Designing a minibinder against a Streptomycetaceae phosphatase domain

The chemical problem at this site is that charged and greasy groups sit side by side. Arginines and a lysine are mixed in with aromatic and aliphatic side chains, largely on loops and a helix, so a binder has to cover nonpolar surface while leaving the charges paired or solvated. The target is a phosphotyrosine protein phosphatase I domain-containing protein from Streptomycetaceae.

Target sequence, possibly one domain of the protein: MRLLVVCVGNHIRSPIAAAALAAQGGDDVVVRSAGLRYRHVGKGPHSNAVRAAAEHGYDIEDHIAVKVNFRLLEWADTILAMDHTVLDELPATADEQTTPKLHLYLDGEDVHDPWEDAYTAFQDCVAVIERGAARHLP

Starting binder, 68 residues: SEEEREEKLEEILKEISEKYGLDFEFLKDLFKNQYFEMFPDPEDLIENISDRDIAEFYSDIEEYLEEQ

Predicted starting complex, target first:
Amino acid sequence: MRLLVVCVGNHIRSPIAAAALAAQGGDDVVVRSAGLRYRHVGKGPHSNAVRAAAEHGYDIEDHIAVKVNFRLLEWADTILAMDHTVLDELPATADEQTTPKLHLYLDGEDVHDPWEDAYTAFQDCVAVIERGAARHLP
Amino acid sequence: SEEEREEKLEEILKEISEKYGLDFEFLKDLFKNQYFEMFPDPEDLIENISDRDIAEFYSDIEEYLEEQ
Repeated sequence: MRLLVVCVGNHIRSPIAAAALAAQGGDDVVVRSAGLRYRHVGKGPHSNAVRAAAEHGYDIEDHIAVKVNFRLLEWADTILAMDHTVLDELPATADEQTTPKLHLYLDGEDVHDPWEDAYTAFQDCVAVIERGAARHLP
Repeated sequence: SEEEREEKLEEILKEISEKYGLDFEFLKDLFKNQYFEMFPDPEDLIENISDRDIAEFYSDIEEYLEEQ
């Protein structure tokens, strides 16, 4: 099952979620992540995201941020939006086949973006993402 | 052919480079990084890249520059 996780920047939340889904889903899933914006494309993850993910056993250090494109949207069986910004904006730039695959990662809530917050917010982000992963697995 | 597709890609990147004053090697790296997870082998990348991929990349660069 092909899962695509999308946040705004693809440098904190979606790389962590991809690692958590891959770890919990094992051979049953192939997980990729992407961003809604081009801002961080070509760059690695935020250093606090790398550190917080590593505390949970996830290695995202080699991740390179990419912007979501039509190939990723077509590749995915399920597209998981980390927040309502992605949920609301992604359909406007995508083919009609995207909307049926698009779901919010948390049930009715956003995964909070810890980018401008203290390190503990990054730790909370990893924990929230980890707890939310199982419902998307086959 | 792969050779024709590679030449076409380089022409488009050169056009973007000239139009926006961006370094050509920088654009090549951005394009390569965008498709790395799908096509980690450069030969596969060149073989599979389409006009739609290039047009989408062109549009993304324009959006990025407008945000600067």

All structures and binding effects here are computed rather than measured. I label target residues as such; all others belong to the binder.

At the start, the binder's second helix reaches from target Tyr38 and Val41 to target Arg32 and Arg71. Its fourth helix meets target Tyr38 and Phe70 and supplies salt bridges. Each candidate is built on, and compared with, the best design so far.

1. The candidate changes tyrosine 35 to histidine and glutamate 67 to aspartate; predicted binding is enhanced. Either side chain at 35 only grazes target Asn69 and Arg71, and position 67 loses a marginal contact with target Arg37. Elsewhere, Tyr64 gains packing on target Arg39 while Gln34 stops packing on target Lys67. These contacts don't clearly explain the gain. Both changes are kept.

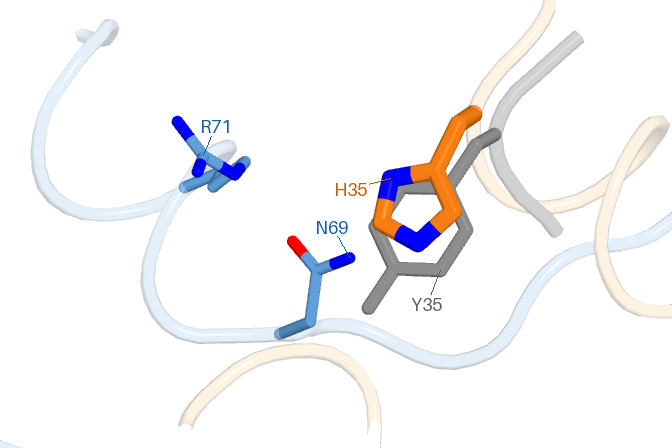
Tyrosine 35 to histidine beside target Asn69 and Arg71, with the old side chain gray, the new one orange and target residues blue. Only one of the repeated predictions is pictured each time, with dashes for its possible hydrogen bonds; only those that persist from model to model count as bonds in the text.

2. Once methionine 38 to tyrosine and arginine 52 to tryptophan are introduced, predicted binding becomes far weaker. Met38 lies against target Arg71, Leu72 and Trp75, while Arg52 rests on target Phe70 and pairs with target Asp95. The candidate has no reliable bound structure. Added bulk or the missing positive charge could be responsible, and neither change is kept.

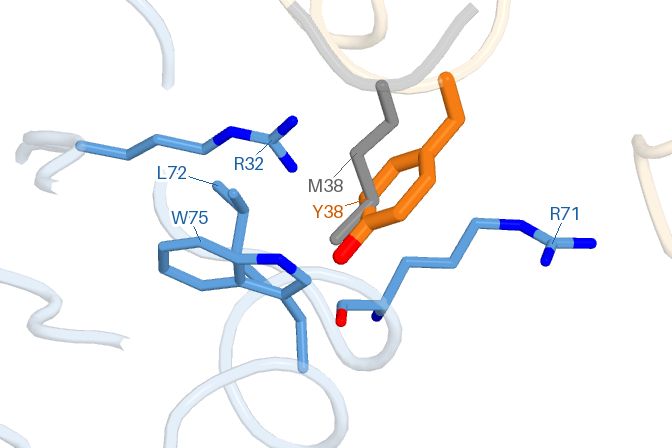
Methionine 38 to tyrosine, overlaid on the earlier pose, with target Arg32, Arg71, Leu72 and Trp75.

3. Were the binder to change glutamate 37 to tyrosine and aspartate 53 to tryptophan, the expected result would be a large loss of binding. Glu37 forms a salt bridge with target Arg32, and Asp53 with target Arg71. Neutral rings can reproduce neither, which may be why this candidate cannot be placed with confidence. It is dropped.

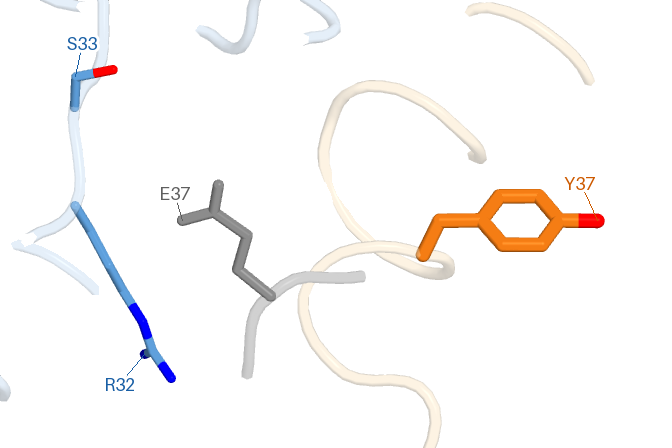
Glutamate 37 to tyrosine, overlaid on the earlier pose, with target Arg32 and Ser33.

4. For this binder, changing glutamate 15 to leucine and methionine 38 to leucine greatly hinders predicted binding. Glu15, on the first helix, has no lasting target contact, whereas Met38 sits against target Arg71, Leu72 and Trp75. With no trustworthy complex to inspect, I can't tell which leucine is responsible, or whether it takes both. The pair is discarded.

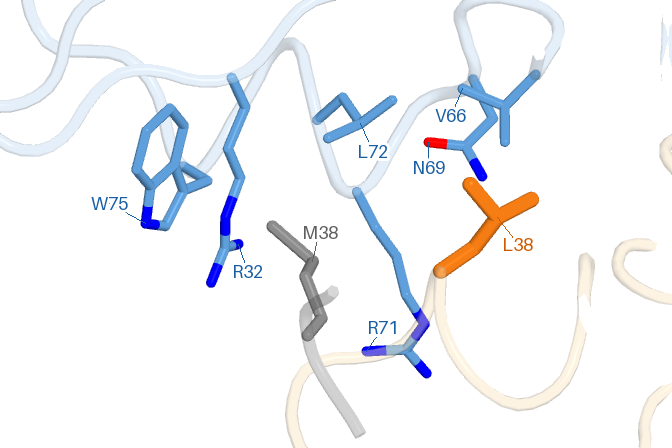
Methionine 38 to leucine, overlaid on the earlier pose, with target Arg32, Arg71, Leu72 and Trp75.

5. What is modeled here is aspartate 60 to tyrosine, and it appears to impair binding. Asp60 lies against target Tyr38 and Lys67, forming a salt bridge with the lysine. Tyrosine keeps target Tyr38 and reaches target Val41, but gives up the lysine, and Met38, Ile61 and Tyr64 each lose some packing. The ring seems a poor trade for the charge pair, so Asp60 stays.

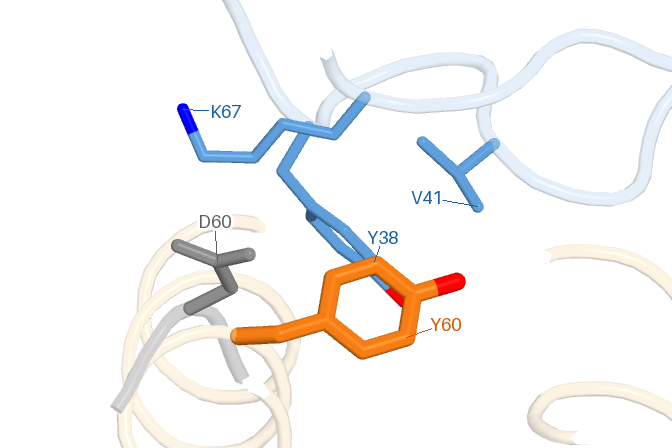
Aspartate 60 to tyrosine, with target Tyr38, Val41 and Lys67.

6. The candidate changes arginine 52 to tyrosine; predicted binding is sharply diminished. No convincing bound arrangement emerges, and here a single change is responsible. Arginine offers both a long side chain to lay against target Phe70 and a positive tip for target Asp95. Tyrosine could in principle pack but lacks the charge, a plausible reason for the loss. Arg52 stays.

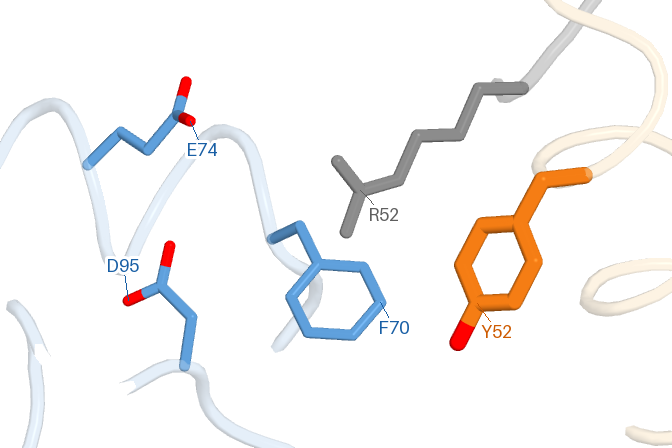
Arginine 52 to tyrosine, with target Phe70, Glu74 and Asp95.

7. Once glutamate 37 to leucine and aspartate 53 to isoleucine are introduced, the design is predicted to bind far more weakly. The acids that pair with target Arg32 and Arg71 are gone again, and the placement is uncertain. Since smaller hydrophobic residues fare poorly just as the rings do, lost polar interactions look likelier than bulk alone. Neither change is kept.

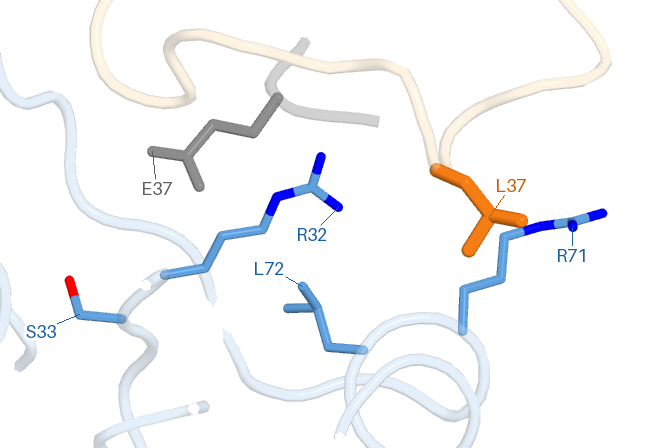
Glutamate 37 to leucine, overlaid on the earlier pose, with target Arg32, Ser33, Arg71 and Leu72.

8. Were the binder to change glutamate 37 to glutamine, the predicted result would be improved binding. Gln37 keeps the packing and backbone hydrogen bond with target Arg32, and exchanges the salt bridge for a hydrogen bond to the backbone of target Ser33. Unlike a carboxylate, an amide can donate hydrogen bonds, which may suit this strand. Met38 loses its packing on target Arg71. Gln37 is carried forward.

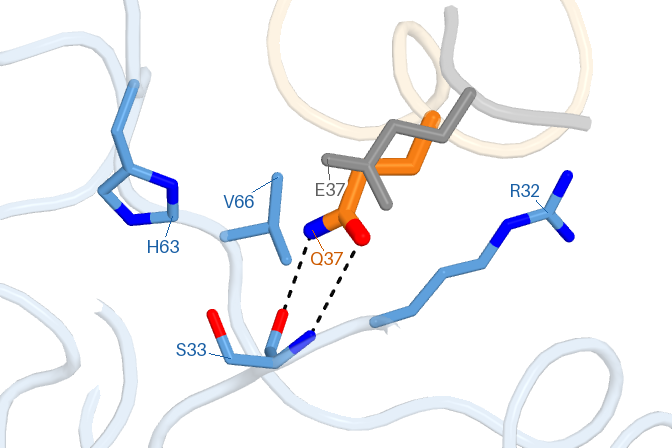
Glutamate 37 to glutamine, with target Arg32, Ser33, His63 and Val66.

9. For this binder, changing leucine 30 to tyrosine and phenylalanine 39 to tryptophan hinders modeled binding. Leu30 touches target Tyr38 and Val41, but Tyr30 retains only the valine. Trp39 rests on target Arg71 as Phe39 does, while Asp53 stops packing there. A new salt bridge from Glu63 to target Lys67 apparently doesn't compensate. The larger rings may fit less well, and both are dropped.

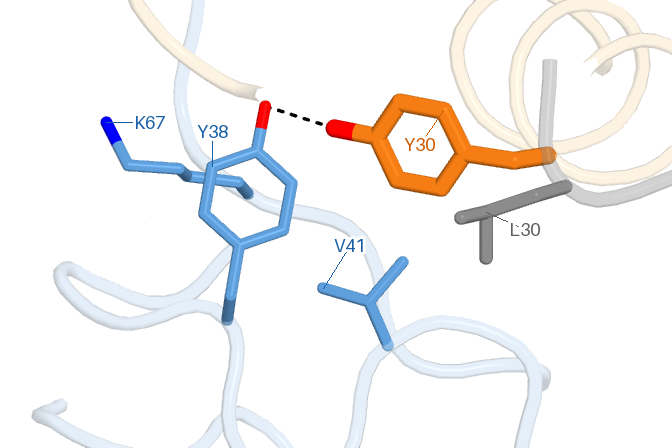
Leucine 30 to tyrosine, with target Tyr38, Val41 and Lys67.

10. The change modeled in this case is asparagine 33 to isoleucine, and it appears to enhance binding. Asn33 contacts target Gly42 and Ile64, and Ile33 only the glycine. Packing also disappears between Gln34 and target Val66, and between Asp53 and target Arg71. The contacts don't explain the gain, though isoleucine generally suits a helix better than asparagine does. Ile33 is kept.

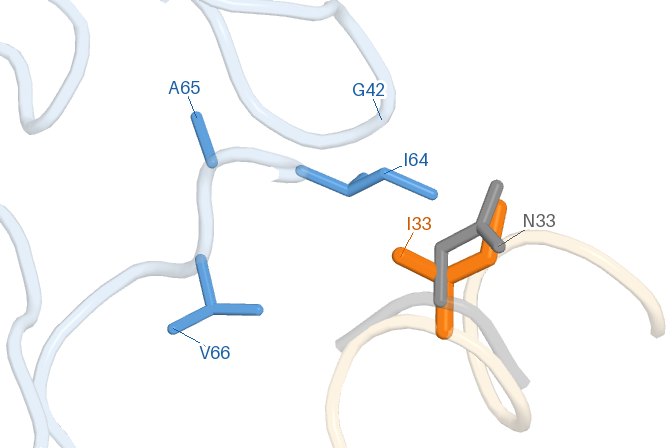
Asparagine 33 to isoleucine, with target Gly42, Ile64, Ala65 and Val66.

11. The candidate changes histidine 35 to threonine and methionine 38 to glutamate; computed binding is greatly diminished. Position 35 loses only a glancing contact with target Asn69. Position 38 leaves target Trp75 and merely brushes target Arg32 and Leu72, while Gln37 loses its packing on target Arg32 and its bond to target Ser33. I suspect the charge beside a greasy patch, though that change isn't isolated. Both are dropped.

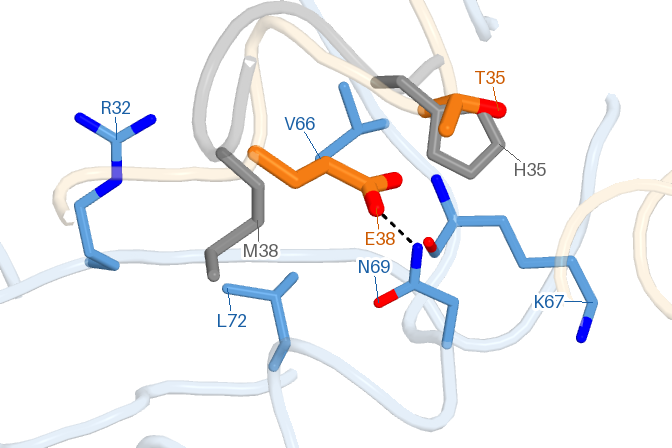
Methionine 38 to glutamate and histidine 35 to threonine, with the old binder overlaid on the new pose, near target Arg32, Asn69 and Leu72.

12. Once glutamine 34 to methionine and phenylalanine 57 to histidine are introduced, expected binding becomes far weaker. Gln34 packs against target Lys67 and hydrogen bonds to its backbone, a bond methionine is ill suited to replace. Phe57 only skims target Tyr38 but might support the binder's fold. Without a dependable complex, both explanations stay open. The candidate is set aside.

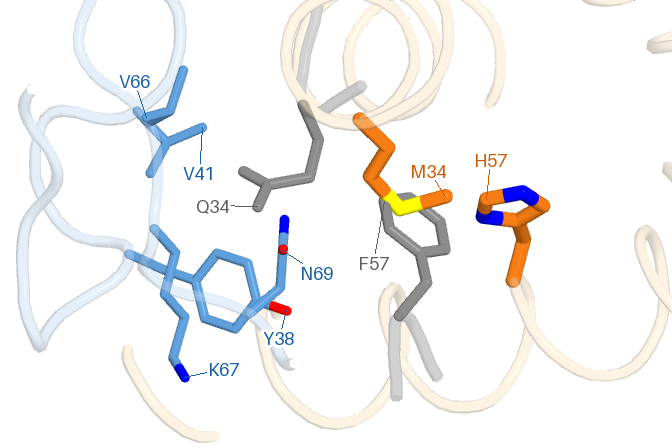
Glutamine 34 to methionine and phenylalanine 57 to histidine, with target Tyr38, Val41, Lys67 and Asn69.

13. Were the binder to change glutamate 56 to glutamine, the result would be a predicted drop in binding. Both residues touch target Asn69 and hydrogen bond to the backbone of target Phe70, and Arg52 even gains a salt bridge with target Glu74. The contacts leave the loss unexplained; perhaps a carboxylate is the stronger acceptor at the start of this target helix. Glu56 stays.

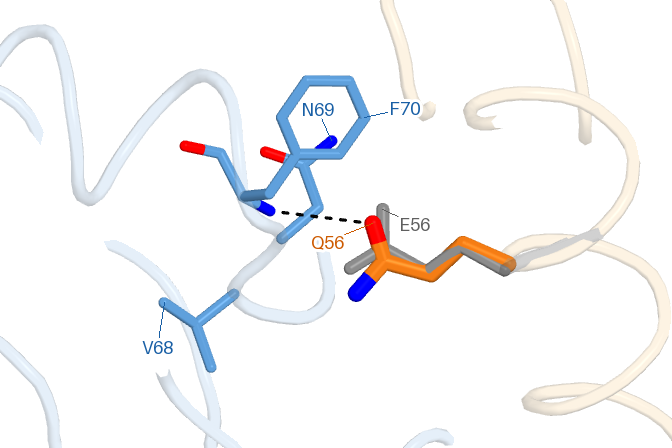
Glutamate 56 to glutamine, with target Val68, Asn69 and Phe70.

14. For this binder, changing leucine 30 to phenylalanine and asparagine 48 to aspartate severely hinders predicted binding. Leu30 covers target Tyr38 and Val41, and Asn48 makes a backbone hydrogen bond with target Arg71. The new contacts cannot be assigned reliably. A poorly fitting ring at 30 would agree with candidate 9, but both cases include another change. Neither change is retained.

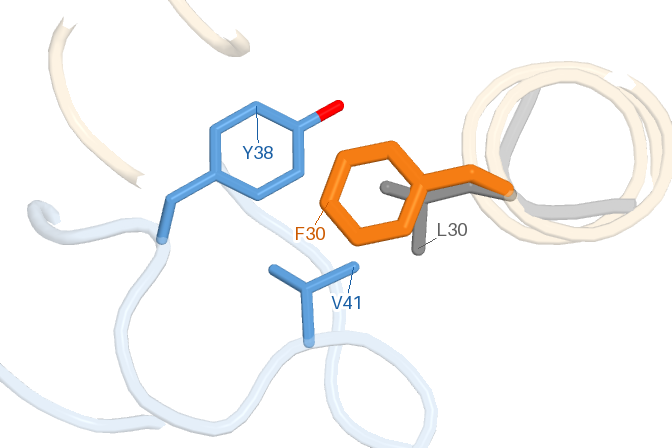
Leucine 30 to phenylalanine, with target Tyr38 and Val41.

15. What is modeled here is phenylalanine 39 to leucine with aspartate 53 to leucine, and it appears to impair binding heavily. Phe39 packs against target Arg71, which Leu39 scarcely reaches. Leu53 loses both the salt bridge to that arginine and the contact with target Phe70. Gln34, Met38 and Asp60 gain contacts while Leu30 and Gln37 lose packing, suggesting that the interface shifts when target Arg71 is released. The pair is dropped.

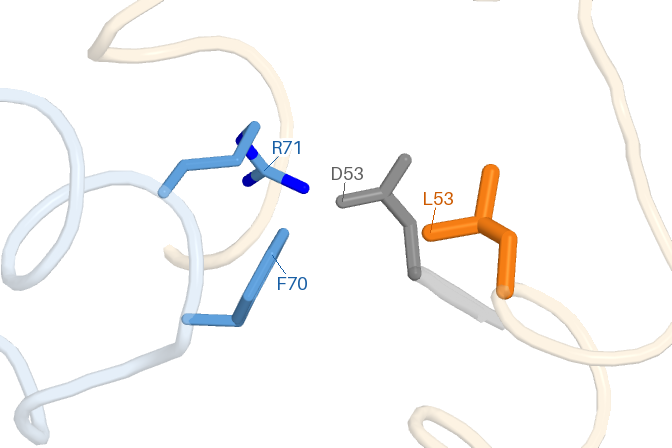
Aspartate 53 to leucine, with target Phe70 and Arg71.

16. The candidate changes leucine 30 to lysine and arginine 52 to proline; predicted binding is drastically diminished. No credible complex results. Lysine puts a charge where leucine meets target Tyr38 and Val41. Proline removes the side chain that engages target Phe70 and Asp95, and may also disturb the fourth helix. That fits candidate 6, although either change could contribute, and neither is kept.

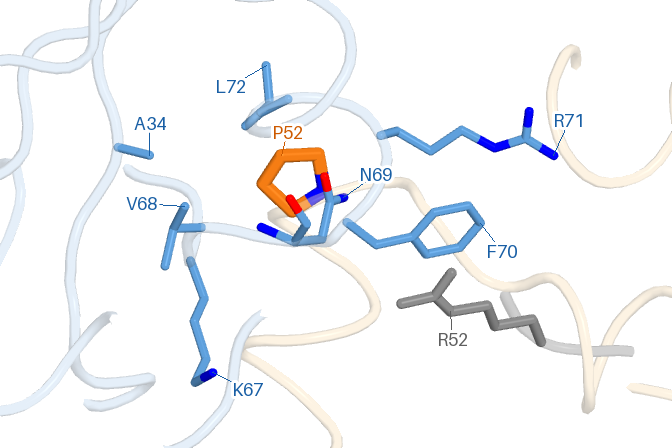
Arginine 52 to proline, overlaid on the earlier pose, with target Asn69, Phe70 and Arg71.

17. Once methionine 38 to leucine and glutamate 63 to isoleucine are introduced, the design is predicted to become a tighter binder. In the best design so far, Met38 packs only on target Trp75; Leu38 adds target Arg32, Arg71 and Leu72. Glu63 has no steady partner, whereas Ile63 meets target Tyr38 and Lys67. Gln34 and Arg52 gain contacts, while Ile61 and Tyr64 lose some. Better nonpolar coverage is a reasonable explanation, and both changes are kept. Leu38 also appears in candidate 4, so that loss probably reflects Leu15 or the different surrounding sequence.

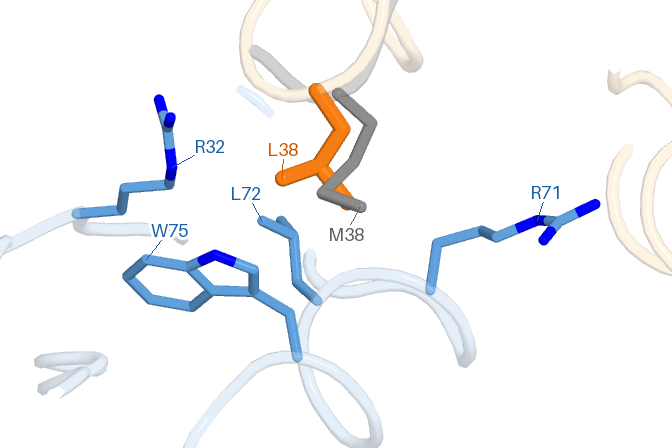
Methionine 38 to leucine, with target Arg32, Arg71, Leu72 and Trp75.

18. Were the binder to change leucine 30 to glutamine and serine 50 to threonine, the computed result would be improved binding. Leu30 by now packs only on target Val41, and Gln30 instead hydrogen bonds to target Tyr38, while Asp60 loses its own hydrogen bond there. Phe57 and Ile61 gain packing on that tyrosine, and Gln34 on target Val41. Position 50 just brushes target Phe70 and Arg71 either way. The contacts point toward Gln30, but its effect isn't isolated. Both changes are kept.

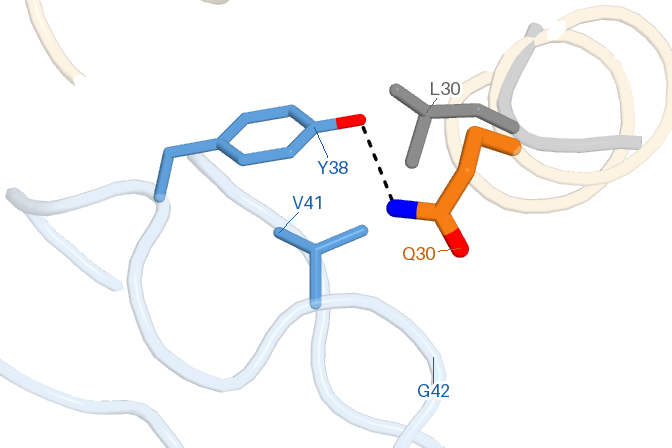
Leucine 30 to glutamine, with target Tyr38, Val41 and Gly42.

Candidate 18 is the best design overall, with a confidently modeled interface and far better predicted binding than the start. It carries Gln30, Ile33, His35, Gln37, Leu38, Thr50, Ile63 and Asp67.

Final sequence: SEEEREEKLEEILKEISEKYGLDFEFLKDQFKIQHFQLFPDPEDLIENITDRDIAEFYSDIEIYLEDQ

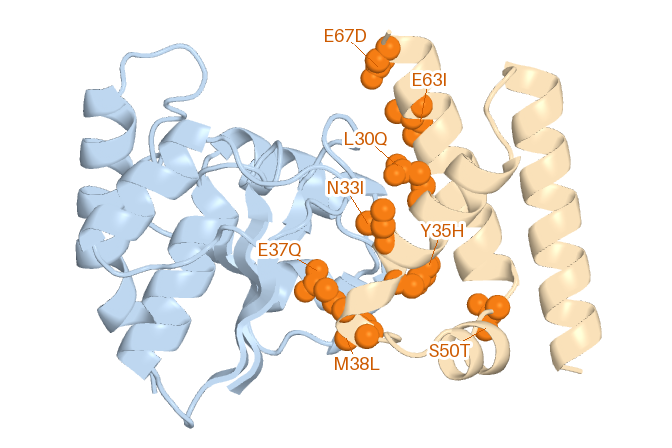
The final complex, with the target pale blue, the binder pale orange and side chains that differ from the start as orange spheres.

So what does this target want? On the fourth helix, the predictions favor charged side chains: Arg52 for target Phe70 and Asp95, Glu56 for the backbone of target Phe70, and Asp60 for target Lys67. Single changes support each of these, while the case for Asp53 opposite target Arg71 rests on paired changes. Phe39 and Asn48 also hold that arginine, and Phe57, Ile61 and Tyr64 supply hydrophobic packing around target Tyr38.

On the second helix, the predictions favor neutral amides next to aliphatic residues. Gln37 and Gln34 bond to the target backbone and Gln30 to target Tyr38, while Ile33 covers target Gly42 and Leu38 meets the patch around target Leu72 and Trp75. Of these, only Gln37 and Ile33 are tested alone.

The predictions argue against replacing the fourth helix's interface charges, and more tentatively against a ring at 30 or an acid or ring at 38. Every candidate that puts a larger aromatic side chain at the interface fares worse, so the favored binder adds modest nonpolar packing while keeping those charges in place.